Student: The target is an antibiotic biosynthesis monooxygenase from Actinomycetes: MIFIAVRFTVRSTERDNWLPAVEDFTVATRREPGNVFFDWSSSVENPDQFVLLEAFASAEAGAAHVQSEHFAAAMDRMADLVAETPEIINVEVPGEGWSRMAELQPRTS

The starting minibinder has 81 residues: DVERLRRRLLSLVEIALAERENRNITLIWYIAFWARKLAEALREEAGDEEEARFFEREGERLEADPENPVEDLREVRRRLQ

This is the structural model for those sequences.
Amino acid sequence: MIFIAVRFTVRSTERDNWLPAVEDFTVATRREPGNVFFDWSSSVENPDQFVLLEAFASAEAGAAHVQSEHFAAAMDRMADLVAETPEIINVEVPGEGWSRMAELQPRTS
Amino acid sequence: DVERLRRRLLSLVEIALAERENRNITLIWYIAFWARKLAEALREEAGDEEEARFFEREGERLEADPENPVEDLREVRRRLQ
């Protein structure tokens, strides 16, 4: 599995435009047969920052993602909105997606 | 549009080489894609099979071993300059 974390810093004036601008990219990526997850989160400490967590089943699936038309279109669109080049960590890891963190169990009422 | 594709590929390769200590395999896959696009354009627009085979082969090498891209990136840059 290829695991990817990306930290985007968006121009303050474009913050509210970010999630609408990446909606088509998100939908298209989640339809890729090799996509395991593709999850946006907002930073609590910095309202201009968004974190994307993504995973692809194989190296071939990761390559297909970045070589897609929707990826190229997203890069062109995001270039208008970001304040700086995003930061990325990408790593090959064993496993097939999220595991349950069993150390934490919700209380039952 | 060979000329635009050459400029795009060179820009990406220069970024990857400037940041070669940063592991970014998705950038290497993206470079491999644009190398393939340049190869297609060289065949279709210029009929330059020799140059097309070069970029096609370098794209394949980058895609096969994205963890060790530097020597292949240098070869691509040299050919674009």
């Amino acid at each position: 599995m290829i695991f990817i974390a990306v930290r985007f810093t968006v121009r303050s004036t474009e913050r509210d435009n970010w999630l609408p601008a990446v909606e088509d990219f998100t939908v298209a990526t989640r339809r890729e047969p090799g996509n395991v997850f593709f999850d946006w989160s907002s930073s609590v400490e910095n309202p201009d920052q968004f974190v994307l967590l993504e995973a692809f089943a194989s190296a071939e699936a990761g390559a297909a993602h970045v070589q897609s038309e929707h990826f190229a279109a997203a890069m062109d669109r995001m270039a208008d909105l970001v304040a700086e080049t995003p930061e990325i960590i990408n790593v090959e890891v064993p496993g097939e997606g999220w595991s349950r963190m069993a150390e934490l169990q919700p209380r039952t009422s | 549009d060979v000329e635009r594709l050459r400029r795009r590929l060179l820009s990406l390769v220069e970024i990857a080489l400037a940041e070669r200590e940063n592991r970014n395999i998705t950038l290497i896959w993206y470079i491999a894609f644009w190398a393939r696009k340049l190869a297609e354009a060289l065949r279709e627009e210029a009929g330059d099979e020799e140059e097309a085979r070069f970029f096609e082969r370098e794209g394949e090498r980058l895609e096969a071993d994205p963890e060790n891209p530097v020597e292949d990136l240098r070869e691509v840059r040299r050919r674009l300059q």

Where do they meet?

Tutor: All structures and outcomes here are computed, not measured. Binder residues 23 to 26, running from a loop into helix 2, hydrogen-bond to Asn90 on a target strand. Further along helix 2, Trp29 lies against target Ile2, Ala59, Gly62, Ala63 and Val66, Tyr30 against Phe71, and Phe33 against Gln67. Binder Glu63, in helix 3, hydrogen-bonds to that glutamine.

Student: How would a variant carrying Y30E and F33Y fare?

Tutor: Likely far worse than the start. It has no reliable pose, so its contacts are unknown. A charged glutamate may be a poor replacement for the ring against target Phe71, but the substitutions aren't separated.

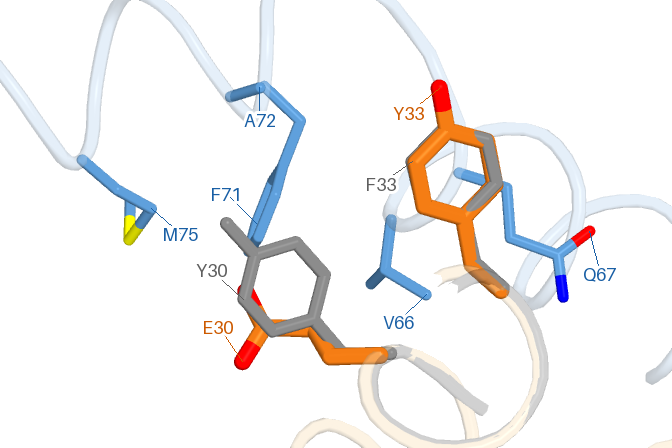
Y30E and F33Y overlaid on the earlier pose near target Gln67 and Phe71, with old side chains gray, new ones orange and target residues blue. Dashes in these pictures mark polar contacts in a single prediction; only those that persist from model to model count as bonds in the text.

Student: Suppose we swap in F33G and A64K. Is that an upgrade?

Tutor: Yes, a large predicted upgrade, and this becomes the incumbent. Gly33 only grazes target Gln67, while binder Arg36 gains a hydrogen bond to it. Binder Tyr30 and Glu63 now reach target Val66 and Ala63, respectively. Removing the ring may let the helices settle closer, though position 64, without lasting target contact either way, could contribute.

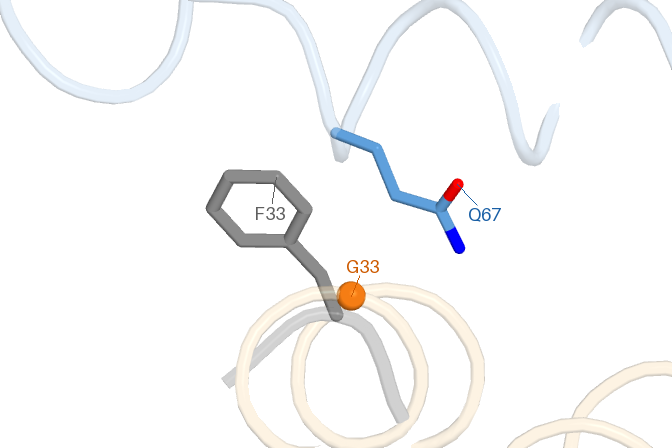
F33G beside target Gln67.

Student: Would R36K and E63D make it bind any differently?

Tutor: Yes, more strongly in the prediction, and both carry forward. The two positions keep their hydrogen bonds to target Gln67, although Asp63 gives up packing against target Ala63. Shorter side chains may suit a close approach, but the contacts don't explain the gain.

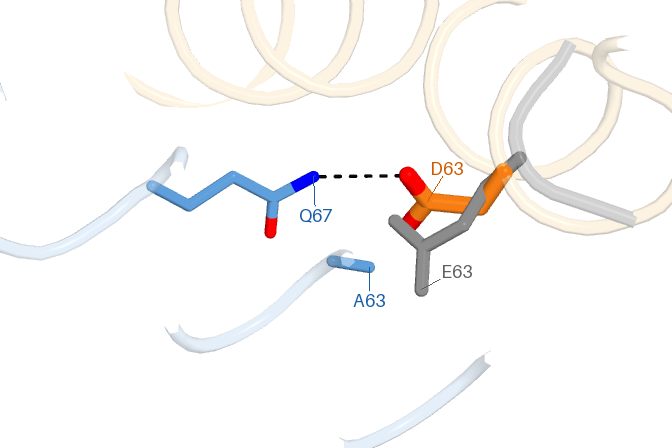
E63D beside target Ala63 and Gln67.

Student: Would Y30I and D63N disrupt binding?

Tutor: Yes, predicted binding is badly disrupted. Ile30 still touches target Val66 and Phe71, but Asn63 and Lys36 make no hydrogen bond to target Gln67. Aspartate's charge perhaps helps organize that polar cluster.

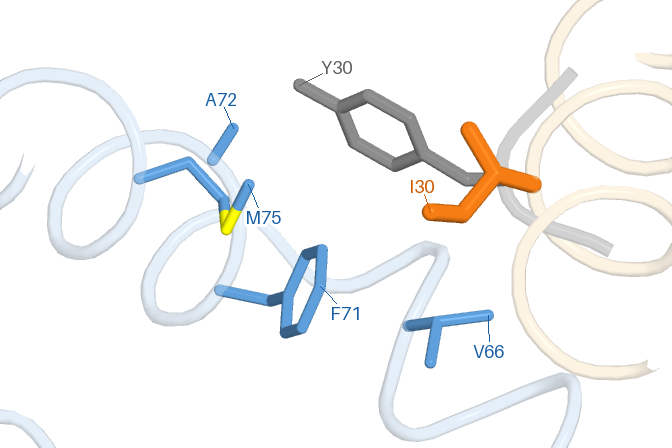
Y30I beside target Val66 and Phe71.

Student: Would R8K and I25L help or hurt?

Tutor: They are predicted to hurt. Position 8, in helix 1, has no regular target contact either way. Leu25 keeps the backbone hydrogen bond to target Asn90 but loses isoleucine's packing there, and binder Arg23 loses a bond to the same residue.

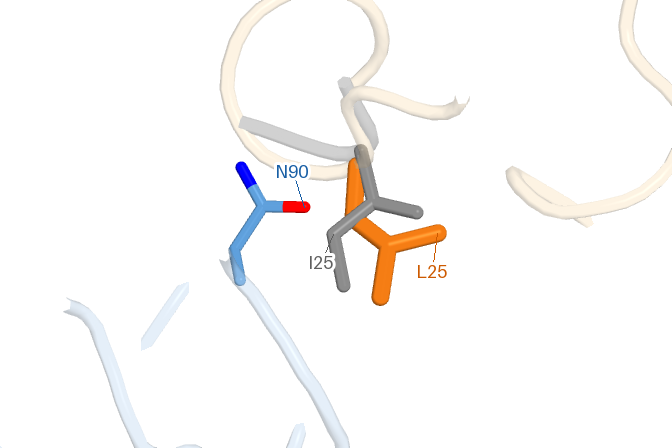
I25L beside target Asn90.

Student: How would R23F with T26V compare with the incumbent?

Tutor: Likely far worse. Neither new side chain can hydrogen-bond to target Asn90 as the old ones do, and binder Asn24 loses its bond too. New packing against target Ile88 apparently cannot compensate.

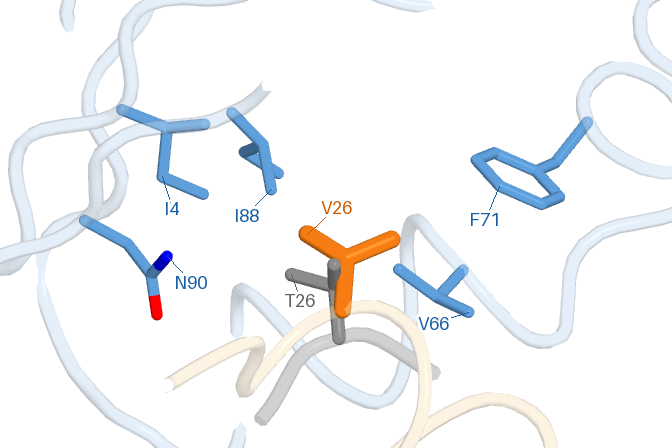
T26V among target Val66, Ile88 and Asn90.

Student: Would swapping in I25H and K36L be an upgrade?

Tutor: No, a steep predicted downgrade. His25 loses the backbone bond to target Asn90, and binder Arg23 and Thr26 lose their bonds there too. Leu36 cannot replace lysine's hydrogen bond to target Gln67, so both polar anchors suffer.

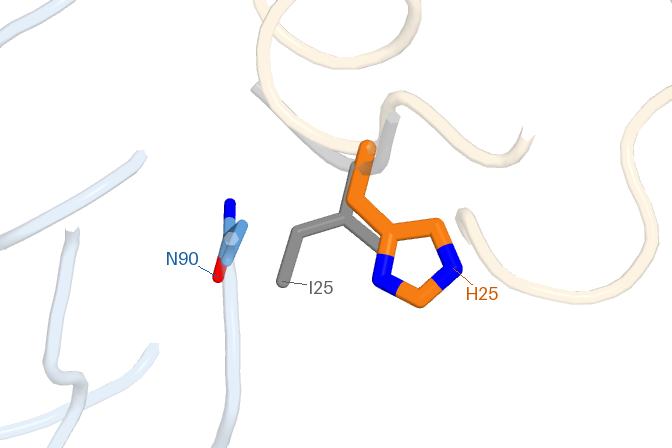
I25H beside target Asn90.

Student: Would R23K and N24Y change the binding?

Tutor: Yes, it is expected to be much weaker. Both loop positions lose their hydrogen bonds to target Asn90, with Tyr24 resting against target Ile88 instead. Lys23 finds no stable contact, suggesting that positive charge alone is not enough there.

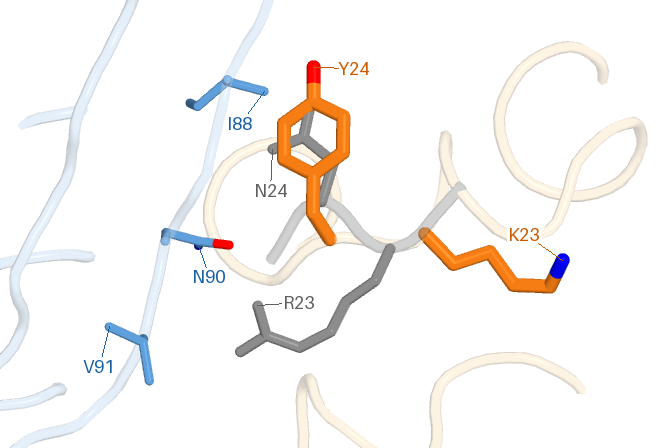
R23K and N24Y near target Ile88, Asn90 and Val91.

Student: Would Y30G and A32L disturb the interaction?

Tutor: Yes, severely by prediction, and no dependable pose emerges. Glycine removes the side chain covering target Val66 and Phe71 and may loosen helix 2. Leucine adds bulk where Ala32 just brushes target Gln67. Either could be responsible.

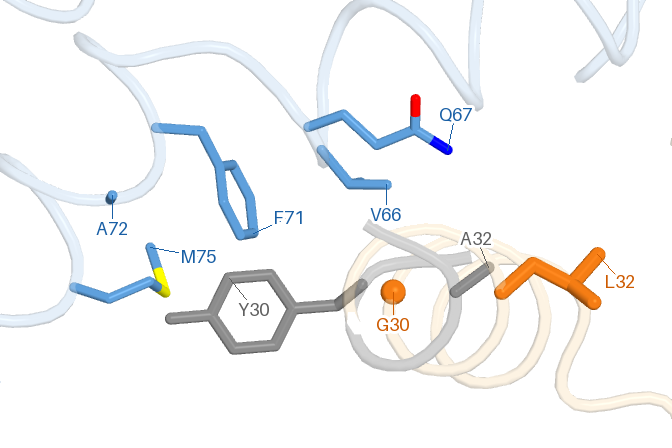
Y30G and A32L near target Val66, Gln67 and Phe71.

Student: Do I28V and W29F help or hurt?

Tutor: They hurt greatly in the model. Position 28 has no persistent target contact before or after. Phe29 keeps tryptophan's partners and adds target Val66, yet binder Arg23 loses its bonds to target Asn90. The smaller ring may shift how the binder sits.

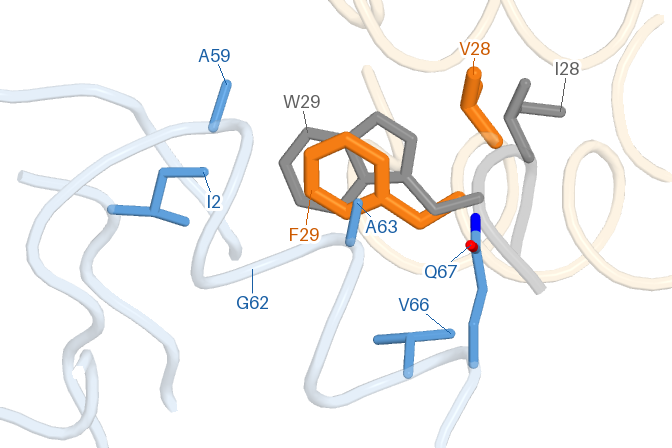
I28V and W29F near target Ile2, Ala59, Gly62 and Ala63.

Student: Were the binder to carry A46E and D63A, how would it do?

Tutor: Likely far worse than the incumbent. Position 46, in helix 2, stays off the interface. Ala63 cannot hydrogen-bond to target Gln67, and binder Lys36 loses its bond there, while Thr26 lets go of target Asn90. This again suggests that Asp63 supports other contacts.

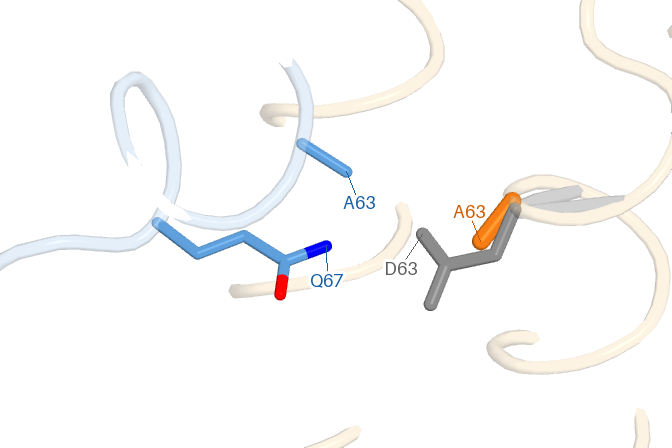
D63A beside target Ala63 and Gln67.

Student: Suppose R23G and D63N go in. Is that an improvement?

Tutor: No, a large computed step down. Here Asn63 keeps the hydrogen bond to target Gln67, but Gly23 hardly reaches target Asn90, and binder Ile25 and Thr26 lose their bonds to it. A more flexible loop is a plausible cause.

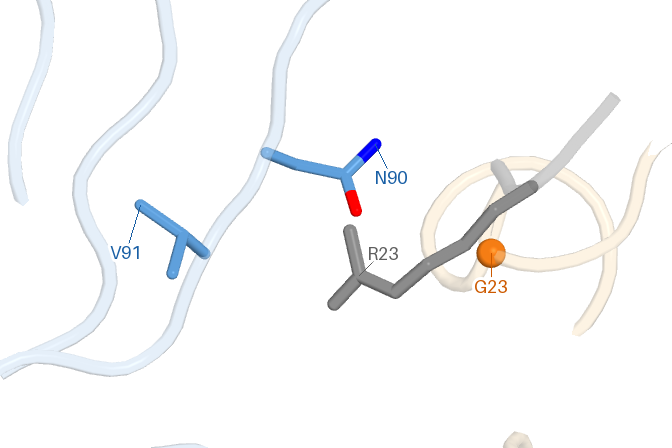
R23G near target Asn90 and Val91.

Student: Would a variant with W29Y and G33Y bind differently?

Tutor: Yes, far more weakly, the prediction says. Tyr29 loses tryptophan's packing against target Ile2, Ala59 and Gly62. Tyr33 puts a ring back against target Gln67, and binder Arg23 and Ile25 lose their bonds to target Asn90. Bulk at 33 may prop the binder away.

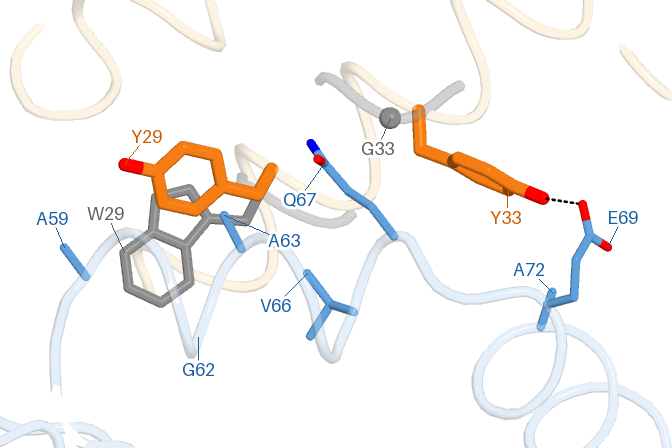
W29Y and G33Y near target Ala63, Val66 and Gln67.

Student: Would I25L and K36R disrupt binding?

Tutor: Yes, modelled binding is weaker. Both positions keep their contacts, with target Asn90 and Gln67 respectively, but binder Arg23 loses a bond to Asn90 and Thr26 loses packing there. That Arg23 loss also accompanies the earlier Leu25 variant, hinting that isoleucine's shape helps position the loop.

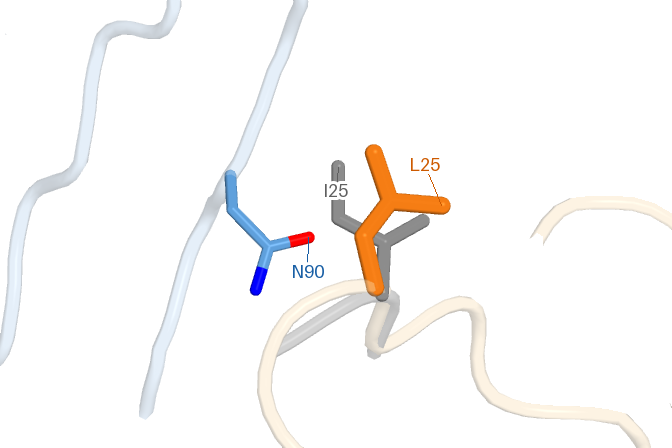
I25L next to target Asn90.

Student: Would R23E with I25L help or hurt?

Tutor: It is predicted to hurt badly. Leu25 keeps only its backbone bond to target Asn90, which Glu23 merely skims, and binder Thr26 and Lys36 lose their hydrogen bonds. Glutamate's side chain cannot donate bonds as arginine's does, which may explain the larger drop than in the other Leu25 variants.

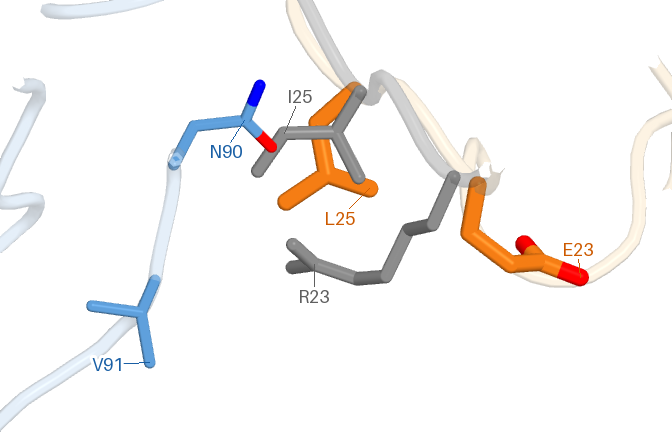
R23E and I25L near target Asn90 and Val91.

Student: How would N24I and A32Y fare?

Tutor: Likely far worse, with no trustworthy pose to inspect. Isoleucine lacks the amide Asn24 offers target Asn90, and tyrosine may crowd the area near target Gln67, but both explanations are conjecture.

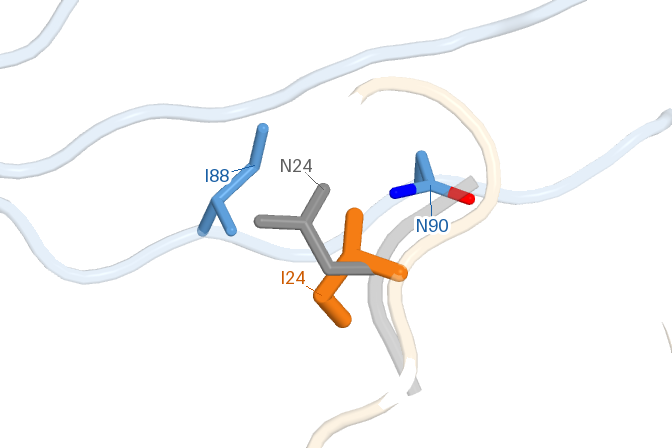
N24I near target Ile88 and Asn90.

Student: Would T26R and Y30F be an upgrade?

Tutor: No, a major predicted downgrade. Arg26 gains a salt bridge with target Glu54 and packing against target Ile4, Phe71 and Ile88, but binder positions 23, 24 and 26 lose their bonds to target Asn90. Phe30 keeps target Phe71 and loses Val66. The new contacts seem not to repay those losses.

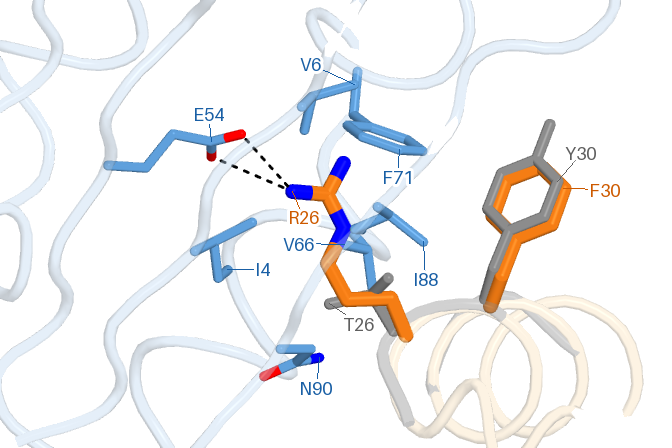
T26R and Y30F among target Glu54, Val66, Phe71 and Asn90.

Student: Which design comes out best?

Tutor: The one carrying F33G, R36K, E63D and A64K, predicted to bind far better than the start: DVERLRRRLLSLVEIALAERENRNITLIWYIAGWAKKLAEALREEAGDEEEARFFEREGERLDKDPENPVEDLREVRRRLQ

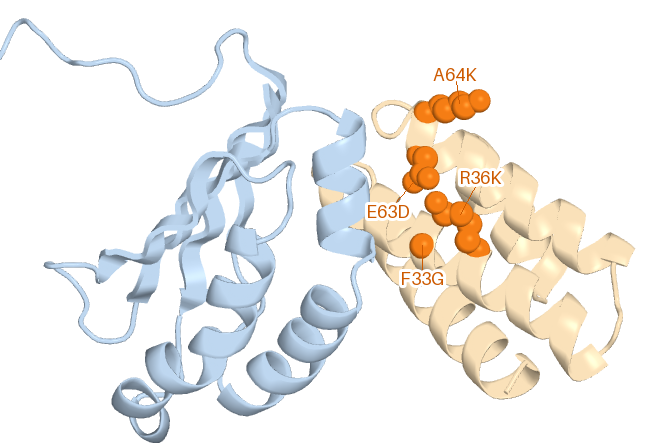
The final complex, with the target pale blue, the binder pale orange and side chains that differ from the start as orange spheres.

Student: What does this target want from a binder?

Tutor: The predictions favor two polar anchors with aromatic packing between them. At target Asn90, they favor hydrogen-bonding Arg23, Asn24 and Thr26, alongside beta-branched Ile25. At target Gln67, they favor Lys36 and Asp63, with tiny Gly33 leaving room. Trp29 covers the target patch around Gly62, and Tyr30 covers target Val66 and Phe71. The confidently modelled final interface also has a salt bridge from binder Lys37 to target Glu69.

Because the substitutions come in pairs, individual preferences remain inferences. Still, the predictions disfavor smaller side chains at 29 or 30, a ring at 33, a neutral residue at binder position 63, and trading the hydrogen bonds to target Asn90 for extra packing.